Designing a minibinder against a Rhodobacterales protein tyrosine phosphatase

Target phosphatase: MLKKIAQRLKASHQRLRRAYAANLSPTQDNFWARVDYYWFDHAILRTFWTNFFEVAPGVYRSNQPTERRLEDFKKMGGKSVLNLRGEDSYAHFLYELWACEKLDLTLVSRKLWARDAPAREAILAAIDAFKTLPKPLLFHCKSGADRAGFTAAMYLMVCEGRPVADAKKQLGLRYIHLDFTATGVLDYILAVYEARVEQHPIDFEDWIRREYHQKLLQQGFNLRRPLSETLDLIAQSP

Starting binder, 76 residues: DDDDDDELIKFLFELFKSVAENPGDPKSQISAFLIAMKVMHSDDDDLNYEVKIVAYILFFQVLFKFLFYFFFDKKR

The two are predicted to dock like this:
């Protein structure tokens, strides 16, 4: 049955990661780390599917780049990379870290989640990163669709002064973002902000600092709550 | 969460059906391929492996159609 096959696959993947994680280093090749990276993390597919787009002059979004793609980014004058998957001890992060070190690309990691409303502090940390990192800047997640799209929307609002109606298009089918799944929580957050701005103007970063309510936004999305109800609940909360 | 995964699985099966029913429509096949590839790229912590398995099936359905076209329907 499908559930039993899925459990076996997950167990095999976890066993693979445990087997290599203690011994992976820049100078120590590891076959199982390569298997994890190319096949379980799907980096083989990212050699030909990049989800790479320009967001604004000198600002780019993509799926997680391979070393070859980081080389290409450096050659086009790239200076920094914002990794939205966060740091960990596995091949996908370590290979990127070492490639950026070799290529003299500044790497900053700020974890976001694609299927949950992000914490206020995580959003602010990502904003601070893209405001301070030298351009050309590339930000990415795994697929380049959800966390990268949300970050691109934030960049356009915060750094380019674009209205949310325009910025939210970064979460679209062009980038293979699916709004009917749990990743639609990111669309819901921007829709609540858009409705809030229609009542009375507030900058996105100020809205995050002063009014963003992670739990009420998550609940509103999960319950398919009308935007006005979520706004009322946020306004009534301490 | 589990309800979300069930809806996504249903969507992937509808794409599988659409690809099977429209063999001469490359737009729908390319779209299904990209969607399958994106779903395969969900983080391990966030996505049920059942959804990933269904996405792999859809991905390979489309891939095998392109390989069959390339190797068996091509005349030289």
């Amino acid at each position: 049955m499908l559930k039993k096959i899925a459990q076996r696959l997950k167990a095999s993947h976890q066993r693979l990661r445990r087997a290599y994680a203690a011994n992976l280093s820049p100078t120590q090749d590891n076959f199982w780390a390569r298997v994890d990276y190319y096949w379980f993390d799907h980096a083989i597919l990212r050699t030909f599917w990049t989800n790479f787009f320009e967001v604004a002059p000198g600002v780019y979004r993509s799926n997680q780049p391979t070393e070859r793609r980081l080389e290409d980014f450096k050659k086009m004058g790239g200076k920094s990379v914002l990794n939205l998957r966060g740091e960990d001890s596995y091949a996908h992060f370590l290979y990127e870290l070492w490639a950026c070190e070799k290529l003299d690309l500044t790497l900053v990691s700020r974890k976001l989640w694609a299927r949950d409303a992000p914490a206020r502090e995580a959003i602010l940390a990502a904003i601070d990163a893209f405001k301070t990192l030298p351009k050309p800047l590339l930000f990415h997640c795994k697929s380049g669709a959800d966390r990268a799209g949300f970050t691109a929307a934030m960049y356009l609002m915060v750094c380019e002064g674009r209205p949310v109606a325009d910025a939210k298009k970064q979460l679209g089918l062009r980038y293979i973002h699916l709004d009917f799944t749990a990743t639609g929580v990111l669309d819901y957050i921007l829709a609540v902000y858009e409705a809030r701005v229609e009542q009375h103007p507030i900058d996105f970063e100020d809205w995050i600092r002063r009014e963003y309510h992670q739990k009420l936004l998550q609940q509103g999305f999960n319950l398919r709550r009308p935007l006005s109800e979520t706004l009322d609940l946020i306004a009534q909360s301490p | 969460d589990d309800d979300d995964d069930d809806e996504l699985i249903k969507f992937l099966f509808e794409l599988f059906k659409s690809v099977a029913e429209n063999p001469g429509d490359p737009k729908s096949q390319i779209s299904a391929f990209l969607i399958a590839m994106k779903v395969m790229h969900s983080d391990d912590d966030d996505l049920n492996y059942e959804v990933k398995i269904v996405a792999y099936i859809l991905f390979f359905q489309v891939l095998f159609k392109f390989l069959f076209y390339f190797f068996f329907d091509k005349k030289r």

The binder meets the site with three helices and a loop. Helix 1 lies against target F180, T181 and A182, and helix 2 against target H42, L45, W49, D146 and I176. The acidic loop that follows faces several target arginines, while helix 3 runs along the target's N-terminal helix. All structures and outcomes here are computed predictions, untested by experiment.

Each step edits the incumbent, the best binder so far.

1. What does E7->M + M37->Y + S42->Q do? It is predicted to be strongly deleterious. In the incumbent's helix 2, M37 rests on target L45 and W49, and S42 makes a backbone hydrogen bond with target K142; E7 in helix 1 has no lasting partner. The variant cannot be placed reliably, perhaps because tyrosine fits that nonpolar patch less well than flexible methionine.

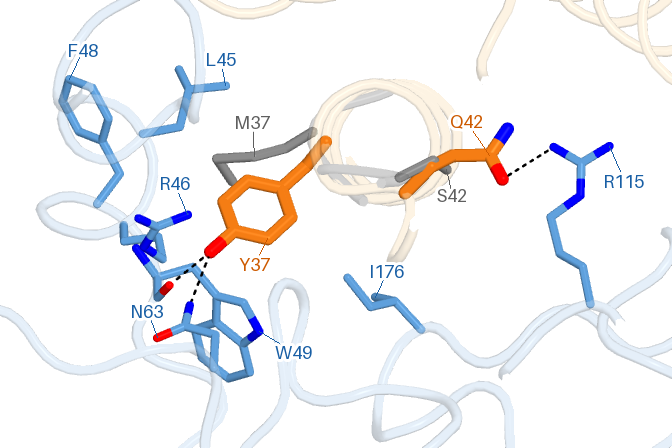
M37->Y + S42->Q, with old side chains gray, new ones orange, and target residues including L45, W49 and R115 blue. The close-ups each come from a single predicted structure, whose polar contacts are dashed; only those that persist from model to model count as bonds in the text.

2. How does H41->V + Y49->N + Y56->P fare? It is predicted to bind far more weakly. H41 in helix 2 nestles among target H42, L45, W49, K142 and S143 and hydrogen-bonds to target R46, while the helix 3 tyrosines bond to target H13 and H42. No dependable pose remains; shorter side chains may leave gaps, and proline may distort the helix.

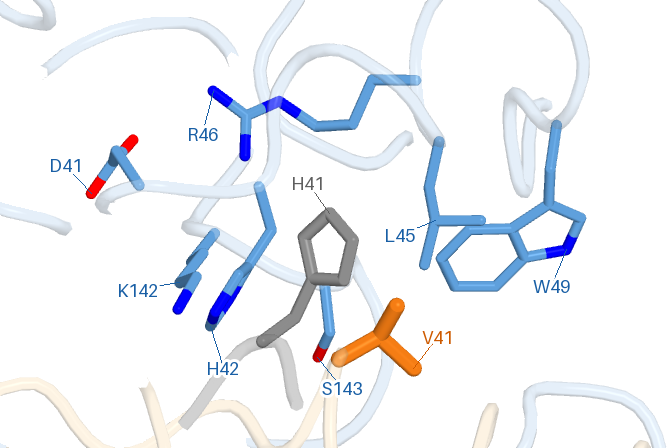
H41->V amid target H42, L45, R46 and W49.

3. What follows from E7->R + E50->L + F59->Y? The predicted effect is negative. R7 gains a hydrogen bond to the backbone of target F180 but approaches positively charged target R224. In helix 3, Y59 keeps the contact with target L45, but L50 only grazes target L2 and A6, and binder I53 loses both. Repulsion or looser packing could be responsible.

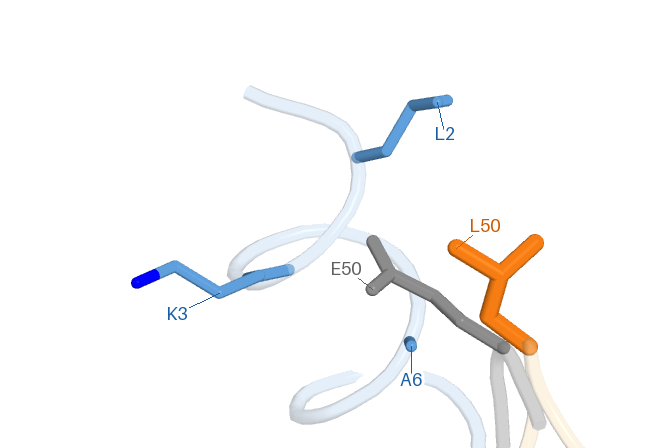
E50->L beside target L2, K3 and A6.

4. What about L34->Y + Y49->F + E50->F? The predicted effect is strongly negative. Beforehand, L34 in helix 2 touches target I176, and Y49 and E50 line the target's N-terminal helix. The new arrangement is uncertain, though F49 lacks the hydroxyl for bonding to target H13, and the added rings may crowd the interface.

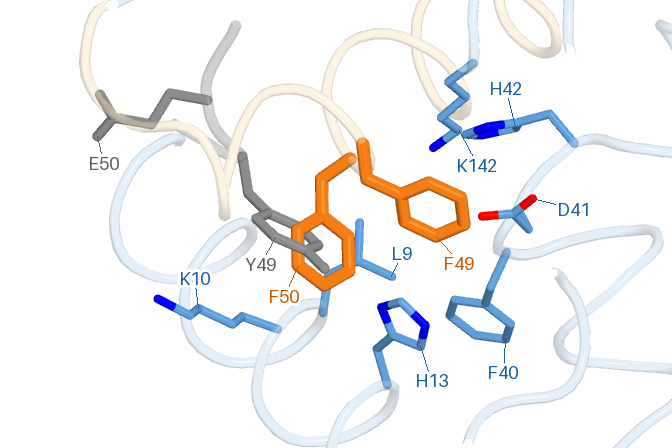
Y49->F + E50->F, overlaid on the earlier pose, near target L9, K10 and H13.

5. How does D5->L + D46->N + Y56->Q compare? It is predicted to be deleterious. Position 5 in helix 1 loses its salt bridge to target R115, loop position 46 also leaves that arginine, and Q56 loses the tyrosine's hydrogen bond to target H42. Binder D4 pairs with the arginine instead, apparently without making up the loss.

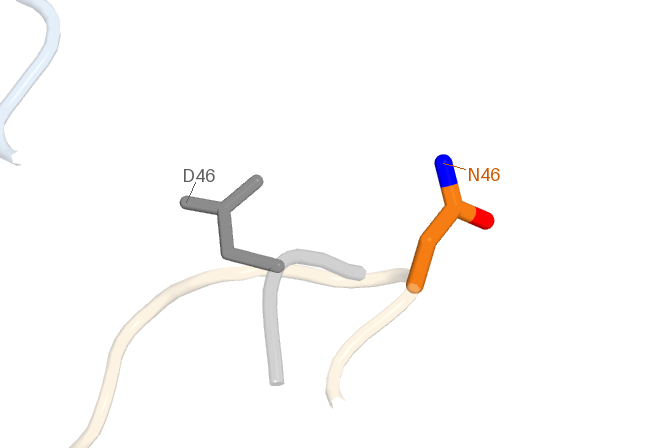
D46->N, with the old binder overlaid on the new pose and no target residue near enough to draw.

6. What happens with E7->N + K38->V + L47->F? Much weaker binding is predicted. K38 in helix 2 lies along target A145 and I176 and forms a salt bridge with target D146, whereas E7 and loop residue L47 make little contact. The variant has no trustworthy pose, but losing lysine's reach and charge is a plausible cause.

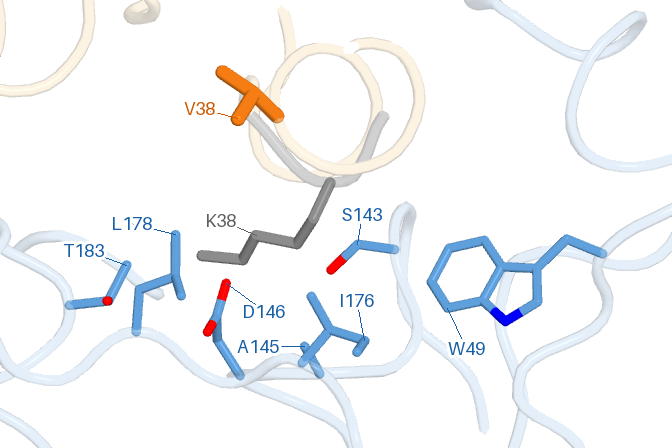
K38->V near target A145, D146 and I176.

7. What does D4->F + D43->Y + L67->I do? It is predicted to be beneficial and replaces the starting design as incumbent. F4 in helix 1 gives up a hydrogen bond but extends its packing from target T181 and A182 to target F221 and R224, which plausibly suits an aromatic ring. In the loop, Y43 leans on target R115, while binder D44 takes over the salt bridges to target R85 and R147. I67 in helix 3 makes no lasting contact. No edit can be credited alone.

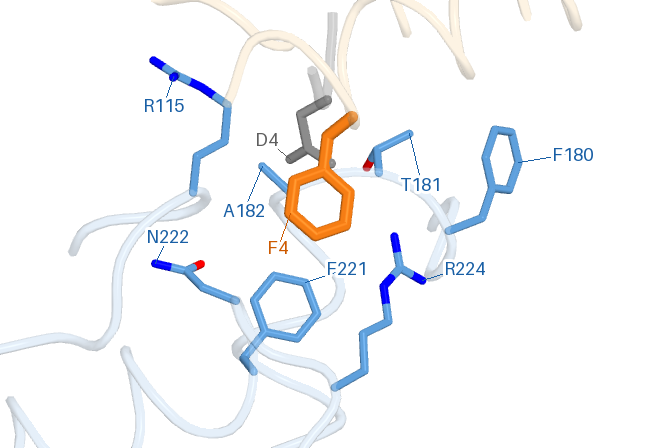
D4->F near target T181, A182, F221 and R224.

8. Where does F4->M + D45->Y + E50->K lead? It is predicted to be highly deleterious, and its placement is unresolved. The edits remove the ring beside target F221 and the loop's salt bridge to target R17, and put a positive charge where E50 touches target K3. Any of these could contribute.

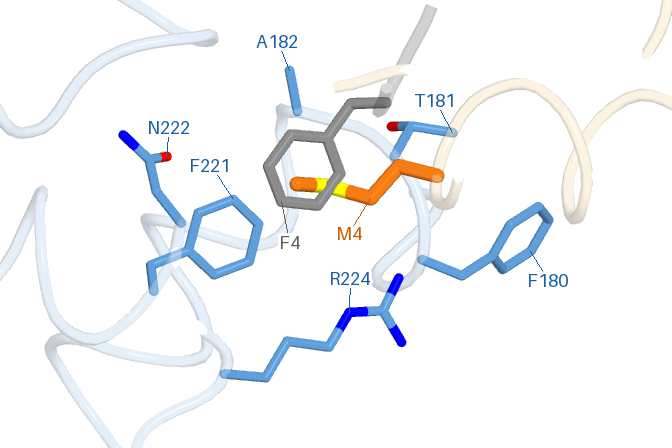
F4->M beside target T181, A182 and F221.

9. How does F11->Y + L34->K + S42->D fare? It is predicted to bind more tightly and becomes the incumbent. Y11 in helix 1 still meets target F180, and K34 still meets target I176, now joined by binder I35. Binder H41 gains a backbone hydrogen bond with target K142, and binder Y43 a hydrogen bond to target R115. These gains may outweigh placing D42 near acidic target D146 and losing binder D44's salt bridges, though no edit is isolated.

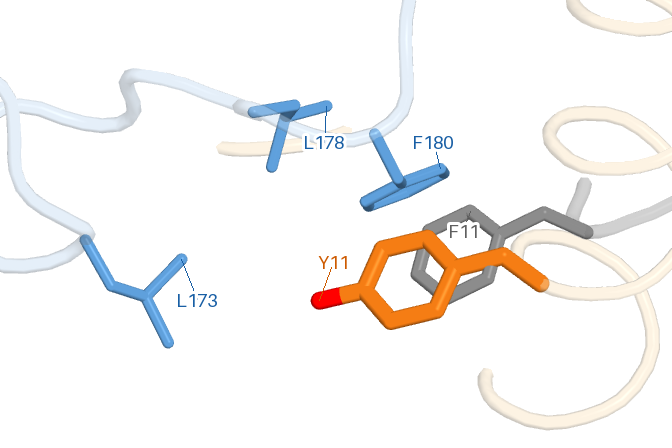
F11->Y near target L173, L178 and F180.

10. What comes of H41->M + D44->S + D45->E? It is predicted to be roughly neutral, so the incumbent stays. M41 keeps histidine's neighbours but loses the hydrogen bond to target R46. In the loop, S44 bonds to target K142 and E45 pairs with target R17, possibly compensating.

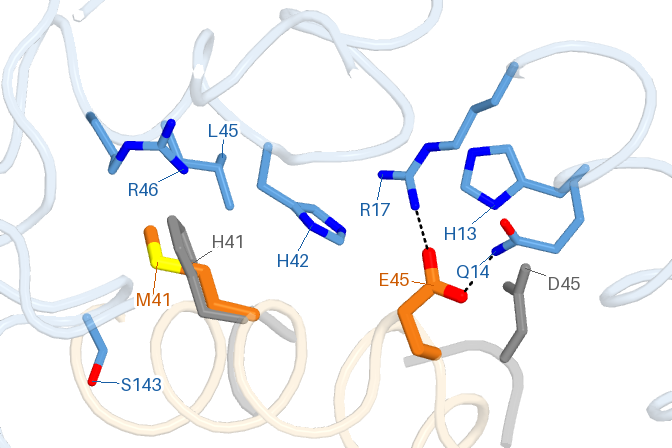
H41->M + D45->E with target H13, R17, H42 and R46.

11. What about E7->L + Y11->V + Y43->H? The predicted effect is large and negative. Positions 7 and 11 still touch target F180, and H43 still hydrogen-bonds to target R115, so the contacts do not explain the drop well. Binder K52 now approaches target K142, which may add repulsion.

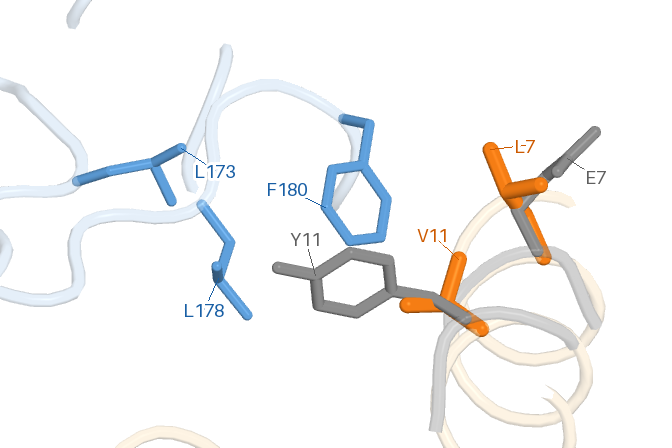
Y11->V + E7->L near target L173, L178 and F180.

12. How does L8->F + M37->S + E50->Q compare? It is predicted to bind much more weakly, with no convincing pose. In the incumbent, L8 in helix 1 fits against target F180 and T181, M37 covers target L45, F48 and W49, and E50 has no lasting contact. Serine is probably too small and polar for its patch, and phenylalanine may be too bulky.

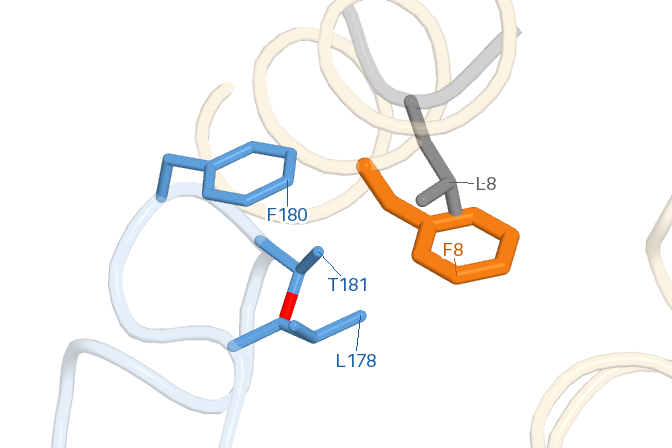
L8->F, overlaid on the earlier pose, beside target L178, F180 and T181.

13. What follows from E7->Y + Y11->M + D45->Y? This set is predicted to be strongly deleterious. Positions 7 and 11 both let go of target F180, and Y45 loses aspartate's contacts with target K10 and H13, including a hydrogen bond. Helix 1 and the loop appear to loosen together.

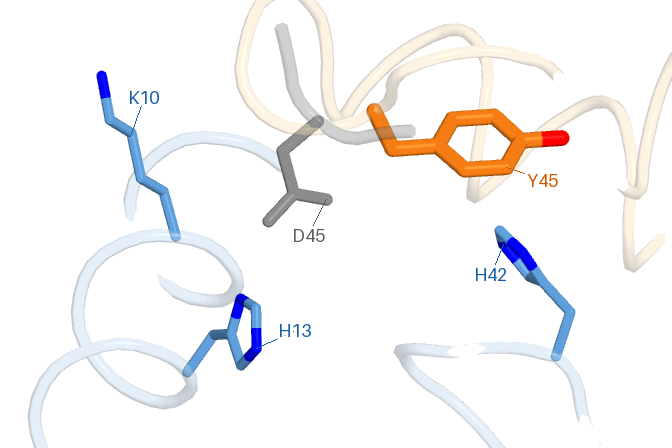
D45->Y with target K10, H13 and H42.

14. What does D1->V + L8->M + I53->V do? Its predicted effect is sharply negative. The binder's first residue stays marginal, M8 trades target F180 for target L178, and V53 in helix 3 gains packing against target L2, I5 and A6. The shift at position 8 may matter, but the contacts do not clearly explain so large a loss.

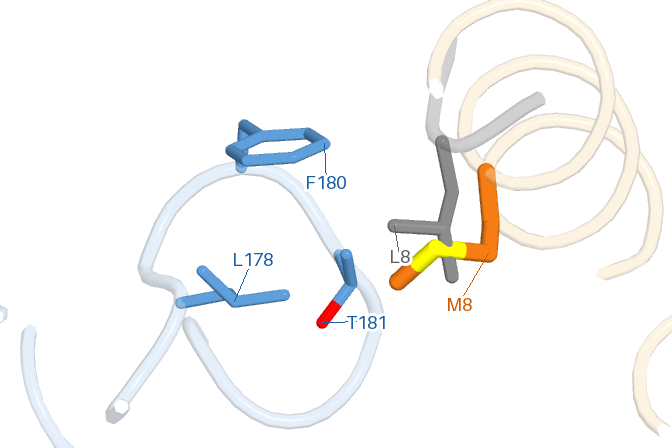
L8->M near target L178, F180 and T181.

15. What happens with Y49->E + K52->Y + I53->L? Binding is predicted to be far weaker. In helix 3, E49 loses the ring's contacts with target A6 and L9, L53 makes no lasting contact, and Y52 merely brushes target H42. A carboxylate probably suits that nonpolar surface poorly.

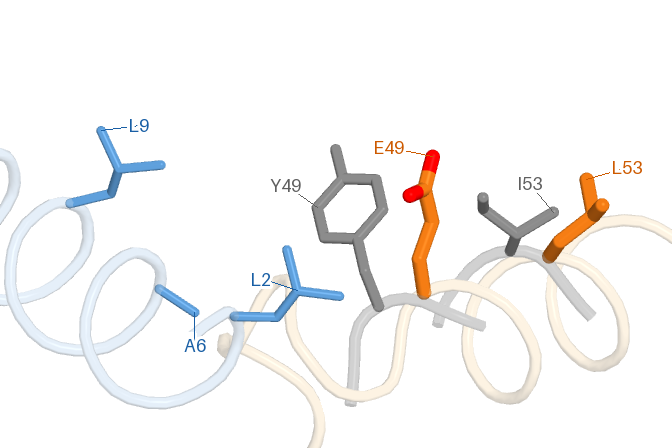
Y49->E + I53->L beside target L2, A6 and L9.

16. How does F4->R + L8->K + Y11->D fare? It is predicted to be highly deleterious. The original helix 1 side chains cover target F180, T181, A182 and F221, and the variant finds no reliable placement. Burying charges on this largely nonpolar surface is likely to be costly.

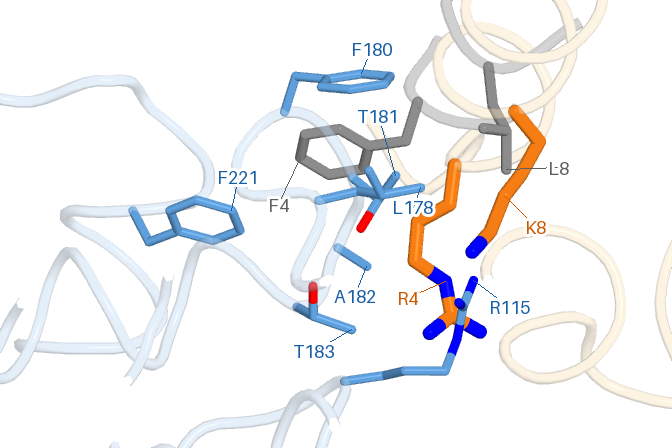
F4->R + L8->K, overlaid on the earlier pose, near target F180, T181 and F221.

The best design is the incumbent from step 9, carrying D4->F + D43->Y + L67->I and F11->Y + L34->K + S42->D. Its interface is modelled with confidence, and it is predicted to bind far more tightly than the start.

Final binder: DDDFDDELIKYLFELFKSVAENPGDPKSQISAFKIAMKVMHDYDDDLNYEVKIVAYILFFQVLFKFIFYFFFDKKR

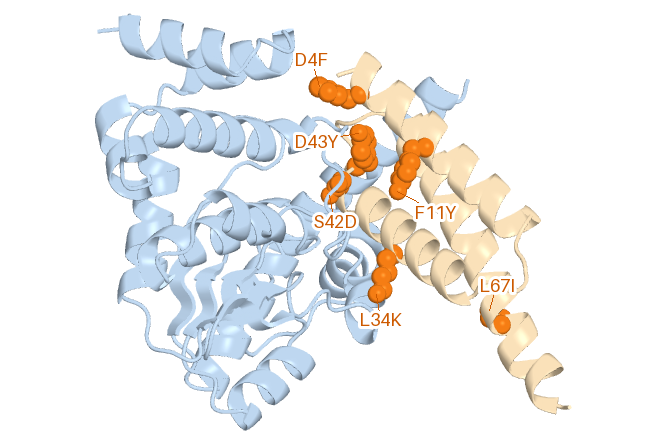
The final complex, with the target pale blue, the binder pale orange and side chains that differ from the start as orange spheres.

Because the edits come in groups, preferences at single positions are inferences. On binder helix 1, the predictions favor aromatic rings at 4 and 11 and leucine at 8, covering the surface around target F180 and F221. On helix 2, they favor methionine at 37 against target L45, F48 and W49, lysine at 38 to pair with target D146, and histidine at 41, where methionine also appears tolerable.

In the binder's loop, they favor tyrosine at 43 against target R115 and an acidic residue at 45 near target H13. On helix 3, they favor tyrosine at 49 against target A6 and L9. They argue against charges at binder positions 4, 8 and 11, short side chains at 37, 38 or 41, and tyrosine at 45, and against replacing Y49 or Y56.